# Side-chain swaps in a nanobody designed against chorismate dehydratase

The target is chorismate dehydratase from an Acidobacteriota bacterium.

Target sequence, possibly a single domain: MDTITRPRVSVVKYLNTAPLIWGMLKGDQQGKYHLDFTTPAKCADDLGRREAAVGIVPSIEYQRLDRLRVLPGCSIASKGAVKSVLLLSKVPVERVETVALDNSSRTSAALVRVLLQKFYSRPVSMTSADPEPRKMLLHADAALLIGDPALTFDGQGVMVYDLAAEWKKFTGLPFVFAVWAGHEDADLNRFCADFEASRDYGLAHIDDIACYYAPRLGLAPQAVKVYLKENIDYSLDEENRRGLELFYRLAHEIGIIPGAKAVQFACE

Starting nanobody, numbered sequentially along the chain: QVQLVESGGGLVRTGGSLRLSCAASGSSASFLYTKWYRQAPGLQREWIATINRFNFTAYASSVEGRFTGSRENEETVYLYLNNLEPEDTAVYYCEVRIKHREEDYWGQGTQVTVSS

Here is the predicted structure of the unmutated complex.
Amino acid sequence: MDTITRPRVSVVKYLNTAPLIWGMLKGDQQGKYHLDFTTPAKCADDLGRREAAVGIVPSIEYQRLDRLRVLPGCSIASKGAVKSVLLLSKVPVERVETVALDNSSRTSAALVRVLLQKFYSRPVSMTSADPEPRKMLLHADAALLIGDPALTFDGQGVMVYDLAAEWKKFTGLPFVFAVWAGHEDADLNRFCADFEASRDYGLAHIDDIACYYAPRLGLAPQAVKVYLKENIDYSLDEENRRGLELFYRLAHEIGIIPGAKAVQFACE
Amino acid sequence: QVQLVESGGGLVRTGGSLRLSCAASGSSASFLYTKWYRQAPGLQREWIATINRFNFTAYASSVEGRFTGSRENEETVYLYLNNLEPEDTAVYYCEVRIKHREEDYWGQGTQVTVSS
């Protein structure tokens, strides 16, 4: 393979990323890639600076970054409830005026803006805060909670809105949270088969993934298996692509992104 | 109580056309979206179209350009099937999300058979 250096791959540390990279950790793709684990926002920034060859990119960042190509076949998406992207609220969603969030996921922040403005007709004010729900709710009507903390959150005393379920409720389409992307000059055609094989390996070994992650997250192994198998869609099929297209259109209409360019794929 | 009824299926020759209907009966309803699926014998159910209230229509590549969905009113959606081929033979289902309801509603399906 590359006898000089291993290609660098920027990845997110969340449980839902594990199936995508399991072949790189435990399967036939071991030793082929240098995995850098970080936040969703840092993954996008590393790719923009060309510090990684491929990264798991929050889907909104595809529209903000230039000259990217998406690896086909894989994503982090949901065809219903995602469980790990929640709006926690003191009031009904129809009355939310302020939302606290951290800056780790630009796609989830964009999704909450789209949902509130386009579906609930709410002008909304966003504030940056540390990801501590009870502190966030002291100073805002609602708080955005994402990733593994959302899976373990006890929602007693607040209203809990699953943002992928809300998206499906109003659009009938899946939501794509993240895609594999790289710069067009990064020789991406060499990666597509490996990345699909790594994902296929992870999906074939969900029990092993659950065994590793469940005790570390304080979850029952069965809850982890259900989450990975039923709440997350790791494909980038036609329906997922159409959901992504609508998300970009709506984000553009409310001014989150300057335009909604068509997605350009590697390996096609 | 809301019931969904698909209709408009039947037997048609290759190259022919049909209009499928998905309509609510019983109670007044307001569709947020309608999704169309089809299922041929022995195969998994396949998504083919979504029509929603954002003037967004989406189609699977297998039917794009031949099938067109349109919203007749808040309680009825049509799917126009044109240039039909034998591989379009299937039971066609609609799935609807109704405003102020917690669950999606499904019809019982309408058979489309395309003969050579």

All structures and effects are computed rather than measured, with each effect drawn from a comparison of predicted interfaces.

## 1. F56Y

The binder receives F56Y, and the predicted outcome is a large decline in binding. In the parent, F56 of CDR2 rests against target L173, E245, L246 and R249, whereas the variant cannot be placed reliably. Tyrosine adds only a hydroxyl, which may be hard to accommodate beside the target's leucines.

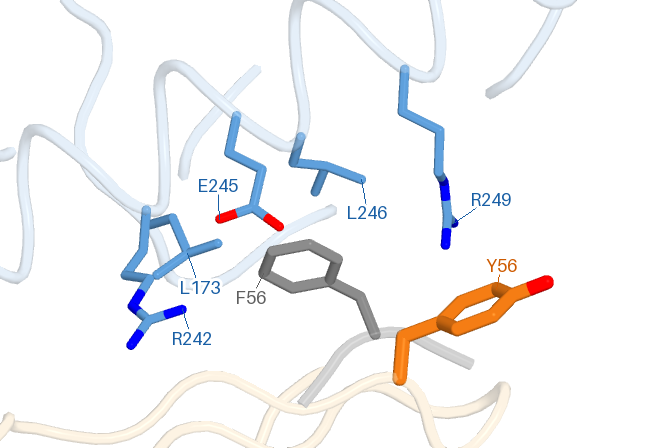
F56Y laid onto the parent's pose, with the old side chain gray, the new one orange and target L173, R242, E245, L246 and R249 blue. Here and below, any dashes link polar atoms that lie close in one sampled model; the text counts only contacts that most of the models share.

## 2. K35D/T50E/N55S

With K35D/T50E/N55S installed, the nanobody is expected to be a far inferior binder. The parent's K35, in CDR1, forms a salt bridge with target E239 and a hydrogen bond to the G172 backbone. In CDR2, T50 lies against target G172 and L173, while N55 only grazes R249. No dependable pose emerges for the variant. New acids near target E239 could turn attraction into repulsion, although no swap is isolated.

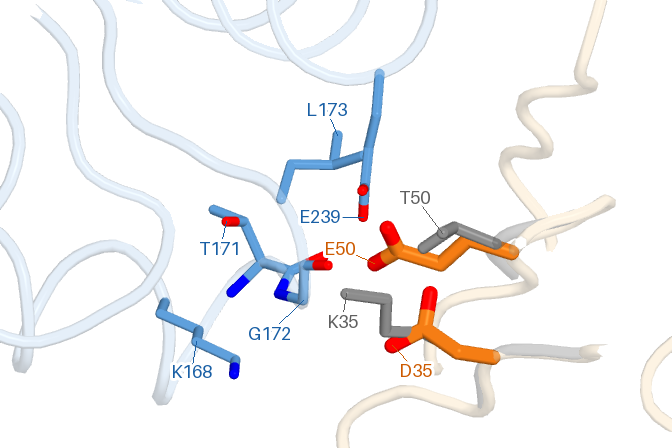
T50E and K35D overlaid on the parent's pose, with target K168, G172, L173 and E239.

## 3. K35V/Y59W

K35V/Y59W seems to diminish predicted affinity greatly, leaving the binding mode uncertain. Valine can make neither the salt bridge nor the hydrogen bond of binder K35. Y59 in CDR2 bonds to target R242 through its backbone, which tryptophan retains, so the lysine is the likelier loss, though both swaps may contribute.

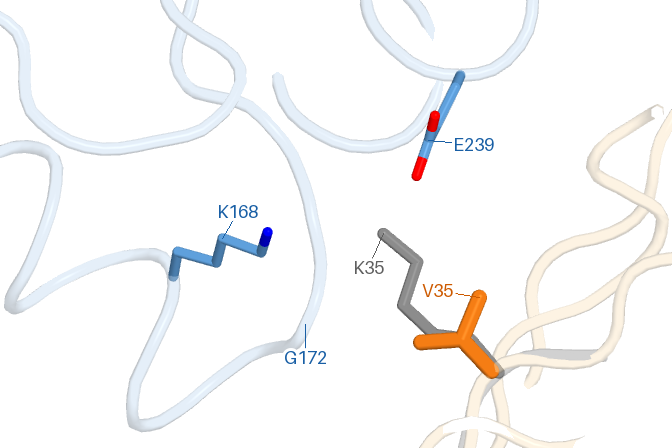
K35V superimposed on the parent's pose beside target K168, G172 and E239.

## 4. Y33K

Variant Y33K is predicted to be strongly affinity-reducing. The parent's Y33, in CDR1, lies across target K169, T171 and G172, where a helix gives way to a loop. The variant has no reliable placement. Lysine removes the flat ring and brings positive charge toward target K168 and K169, and either could be costly.

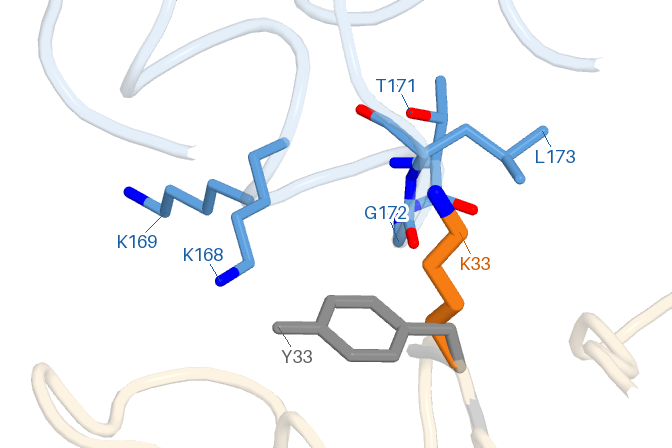
Y33K laid onto the parent's pose, with target K168, K169, T171 and G172.

## 5. Y33D/T50S/E95Y

After Y33D/T50S/E95Y, the binder is predicted to bind much more loosely. The swaps remove its Y33 ring, trim a methyl from T50 beside target G172 and L173, and replace a CDR3 acid that skims target K168. Lost packing is a plausible cause, but the modelled complex is too uncertain to show new contacts.

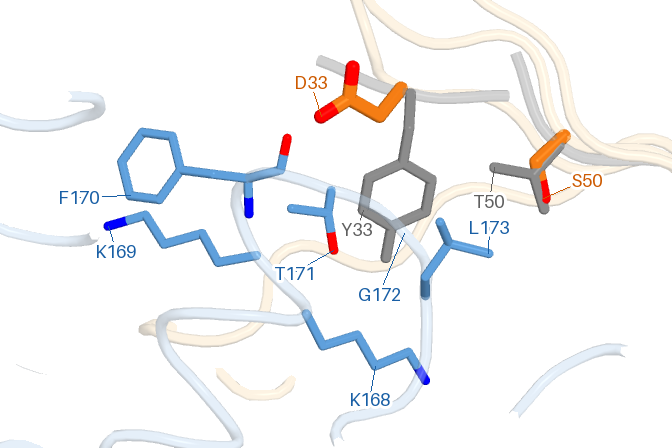
Y33D and T50S overlaid on the parent's pose, with target residues K168 through L173.

## 6. Y33E/R97Q/D104E

The change Y33E/R97Q/D104E brings a steep decline in computed binding. In the parent's CDR3, R97 touches the like-charged target K169, and D104 brushes target K168. Less positive charge might be expected to suit these lysines, yet no trustworthy pose results. Losing the binder's Y33 ring may outweigh any electrostatic benefit.

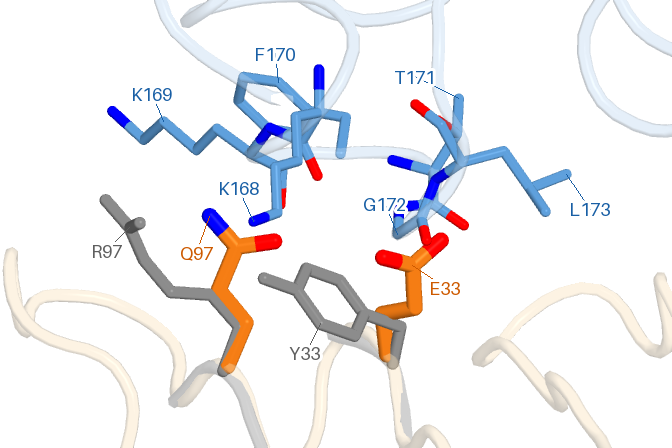
Y33E and R97Q superimposed on the parent's pose, with target residues K168 through L173.

## 7. K35S

With K35S installed, the nanobody is modelled as a far inferior binder, without a well-defined pose. This swap isolates binder position 35. Serine is polar but short and uncharged, which suggests that the site needs lysine's reach and charge to engage both target E239 and the G172 backbone.

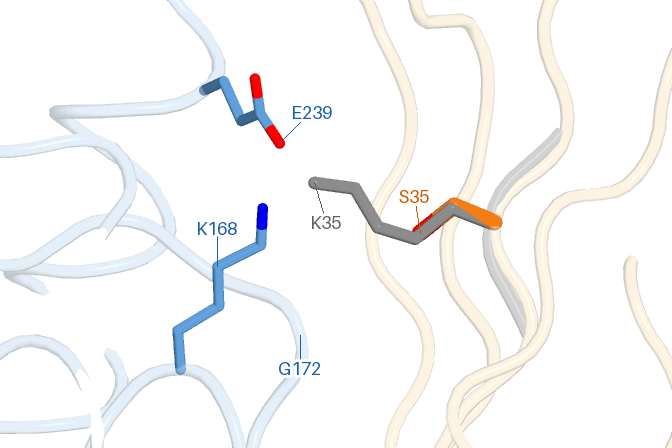
K35S laid onto the parent's pose beside target K168, G172 and E239.

## 8. K35F/F56V/D104N

K35F/F56V/D104N appears to diminish computed affinity sharply. The binder gives up the charge that pairs with target E239, the ring that covers target L173 and L246, and a peripheral acid near target K168. The variant docks unconvincingly. Given K35S, losing the lysine might be enough, so the cost of valine remains unknown.

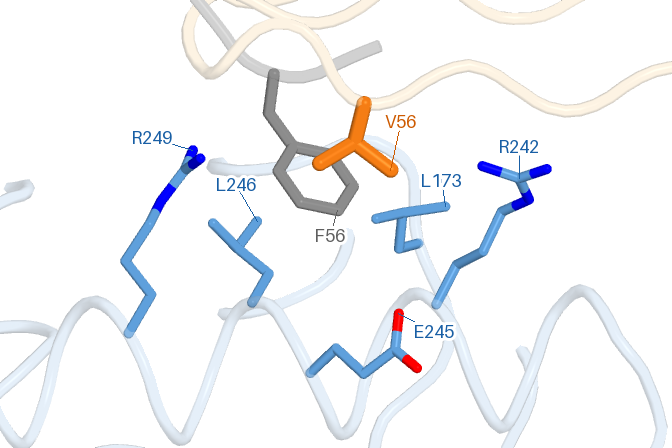
F56V with target L173, R242, E245, L246 and R249.

## 9. Y33L

The prediction classes Y33L as strongly affinity-reducing. Leucine keeps this binder position hydrophobic, yet no credible pose is found. Together with Y33K, this suggests that the target surface at K169, T171 and G172 suits tyrosine's broad, flat shape and that hydrophobicity alone is insufficient.

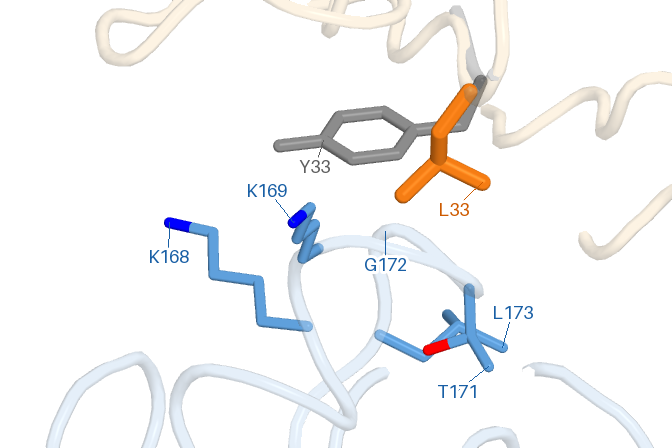
Y33L overlaid on the parent's pose, with target K168, K169, T171 and G172.

## 10. L32F/F54H/A58M

After L32F/F54H/A58M, much looser binding is expected. In the parent, L32 of CDR1 meets target K169, and A58 of CDR2 meets target R242. Binder F54 nestles against target F119, F170 and T171, with its backbone bonded to R249. The variant's placement is unresolved. Histidine may be too polar for that patch, or the larger residues at 32 and 58 may crowd the interface.

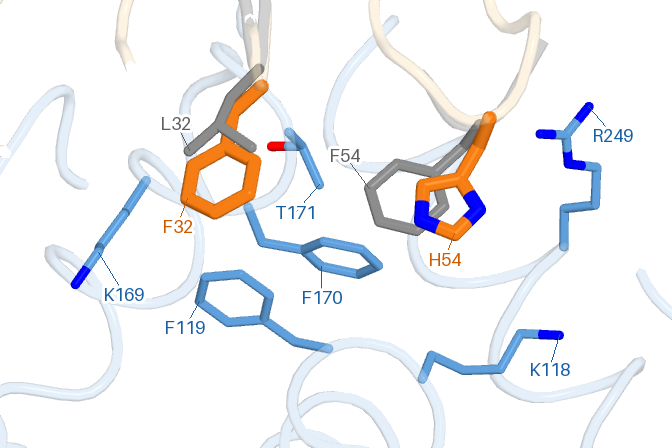
F54H and L32F with target F119, K169, F170, T171 and R249.

## 11. N55D/R101Y

The binder receives N55D/R101Y, and the predicted outcome is an improvement, making this variant the parent. Binder D55, like the asparagine before it, only grazes target R249. Position 101 in CDR3 has no persistent contact before or after, and binder F56 loses touch with target E245. Attraction between the new acid and R249 is possible, but the contacts do not explain the gain.

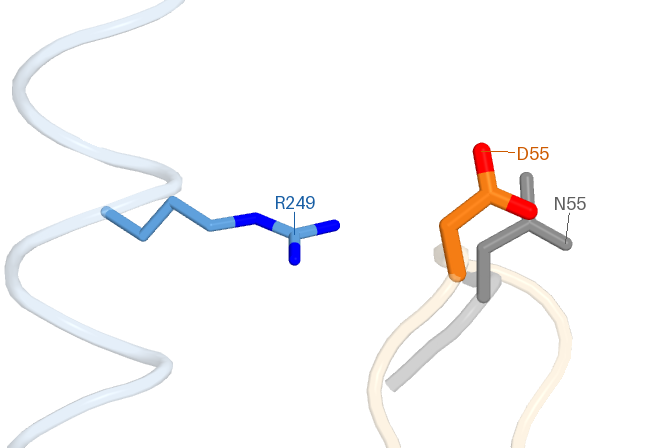
N55D beside target R249.

## 12. A58V

With A58V installed, the nanobody is predicted to be an inferior binder, and the parent stays. Valine keeps alanine's contact with target R242 and also reaches L173, while the charge of binder R97 comes close to that of target K169. The branched side chain may shift the binder unfavorably despite touching more of the target.

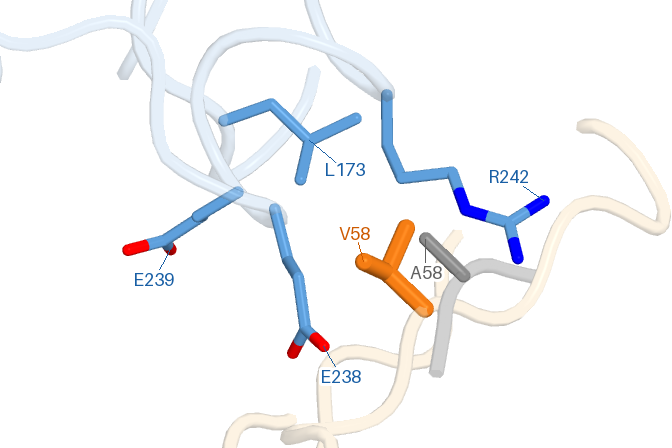
A58V with target L173, E238, E239 and R242.

## 13. R53K

R53K seems to diminish modelled affinity greatly and is not kept. R53 in CDR2 has no lasting target contact, whereas lysine leans on target F170. Binder F54 moves from target F119 to L246, binder L32 picks up F119, and binder F56 regains target E245. Meanwhile, target E238 loses its packing with framework W47 and its hydrogen bond to the backbone of framework S61. This conservative swap may therefore tilt the binder at the expense of its framework contacts.

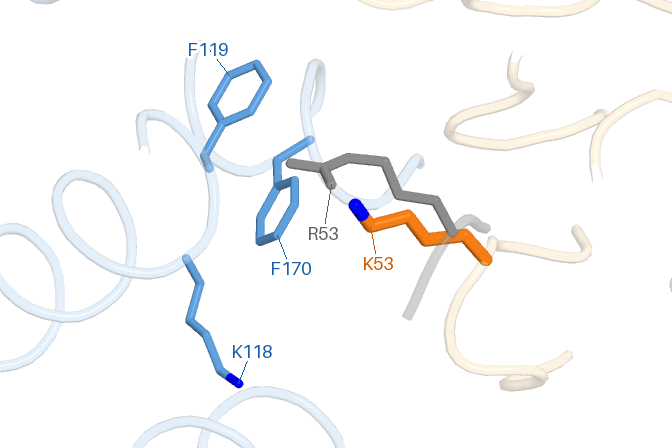
R53K with target K118, F119 and F170.

## 14. R97F

Variant R97F is computed to be affinity-enhancing and becomes the parent. Both side chains lie against target K169, but phenylalanine can cover the lysine's aliphatic stem without bringing a positive charge of its own. Target K168 also gains a salt bridge with binder E95 and packing with binder Y33, and binder F56 again meets target E245. Removing the charge plausibly lets CDR3 settle against the target's lysines.

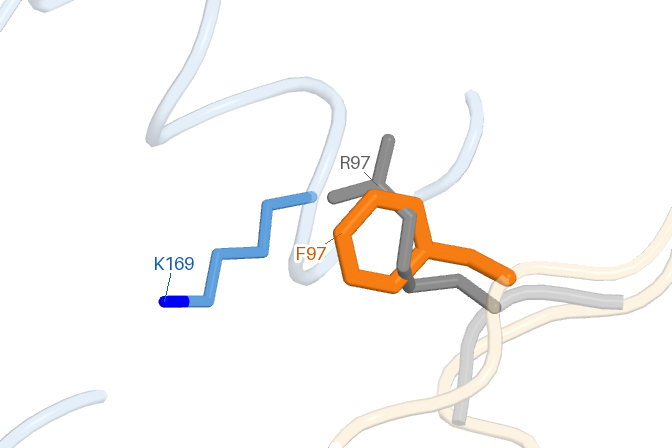
R97F beside target K169.

## 15. F54I

After F54I, the binder is predicted to bind tighter, and the swap is carried forward. Isoleucine keeps contact with target F170 and T171 and trades F119 for L246. The backbone hydrogen bond to target R249 passes from binder position 54 to D55, while binder L32 loses a contact with target F170. An aromatic ring appears unnecessary here, and a branched aliphatic group may fit better between the target's helices.

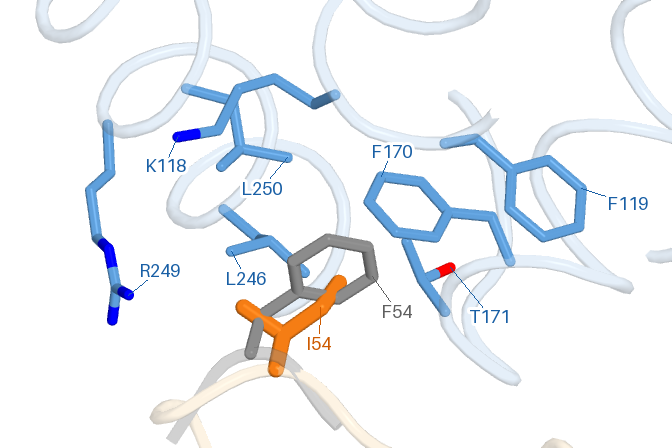
F54I with target F119, F170, T171, L246, R249 and L250.

## 16. L32I/D55R/F56L

The change L32I/D55R/F56L produces a large decline in predicted binding and is not retained. Binder I32 only skims target K169, and R55 loses the backbone bond to target R249, possibly through charge repulsion. Binder L56 keeps target L246 but gives up L173, E245 and R249. Elsewhere, binder I54 parts from target T171 and L246, and binder K35 nears the like-charged target K168. Contacts erode at every swapped position, so no single swap can be blamed.

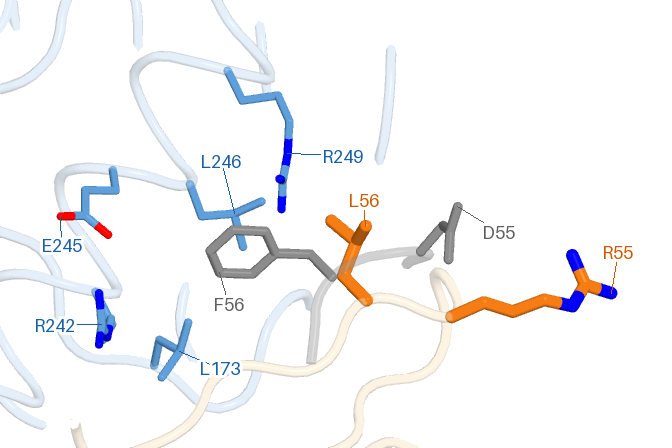
F56L and D55R with target L173, R242, E245, L246 and R249.

## 17. T57E/E102N/E103R

With T57E/E102N/E103R installed, the nanobody is expected to be a superior binder, and the swaps are kept. In CDR2, E57 lightly touches the oppositely charged target R242, where threonine had no stable contact. In CDR3, N102 replaces a salt bridge to target K169 with a hydrogen bond, and position 103 remains without a lasting partner.

Binder T50 gains a hydrogen bond to the target's G172 backbone, and the backbone of binder I54 gains one to target R249. However, binder I54 leaves target T171, binder F56 leaves R249, binder Y59 loses its bond to R242, and binder K35 approaches target K168. The gain may reflect this overall reseating and cannot be assigned to one swap.

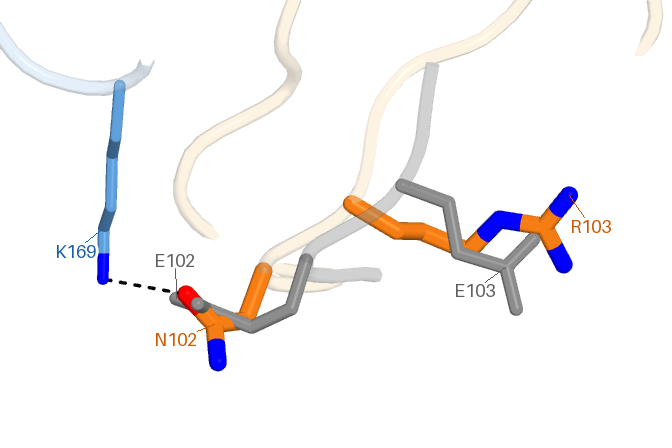
E102N and E103R with target K169.

## The best design and what the target favors

The best design carries F54I/N55D/T57E/R97F/R101Y/E102N/E103R. Its interface is modelled with confidence, and it is predicted to bind far better than the starting nanobody.

Final sequence: QVQLVESGGGLVRTGGSLRLSCAASGSSASFLYTKWYRQAPGLQREWIATINRIDFEAYASSVEGRFTGSRENEETVYLYLNNLEPEDTAVYYCEVFIKHYNRDYWGQGTQVTVSS

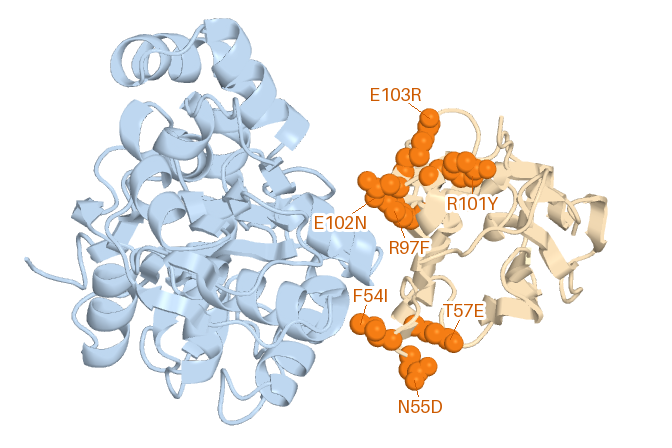
The final complex, with the target pale blue, the binder pale orange and side chains that differ from the start as orange spheres.

The predictions favor a binder that holds the target loop at G172 and L173 and its neighboring helices with Y33, K35 and F56. These supply a flat ring over target K169, T171 and G172, a long cation reaching target E239, and a nonpolar ring against target L173 and L246. Binder T50 and N52 add hydrogen bonds to the target backbone, while framework W47 and S61 engage target E238.

Around this core, the predictions favor isoleucine at binder position 54, against target F170, L246 and L250, and phenylalanine at 97, against target K169, with binder E95 pairing with K168. Acids at binder positions 55 and 57 appear compatible with the target's arginines, although neither is tested alone. The swaps to avoid are those that replace the binder's Y33 or K35, add a hydroxyl to F56, enlarge A58 or exchange R53 for lysine.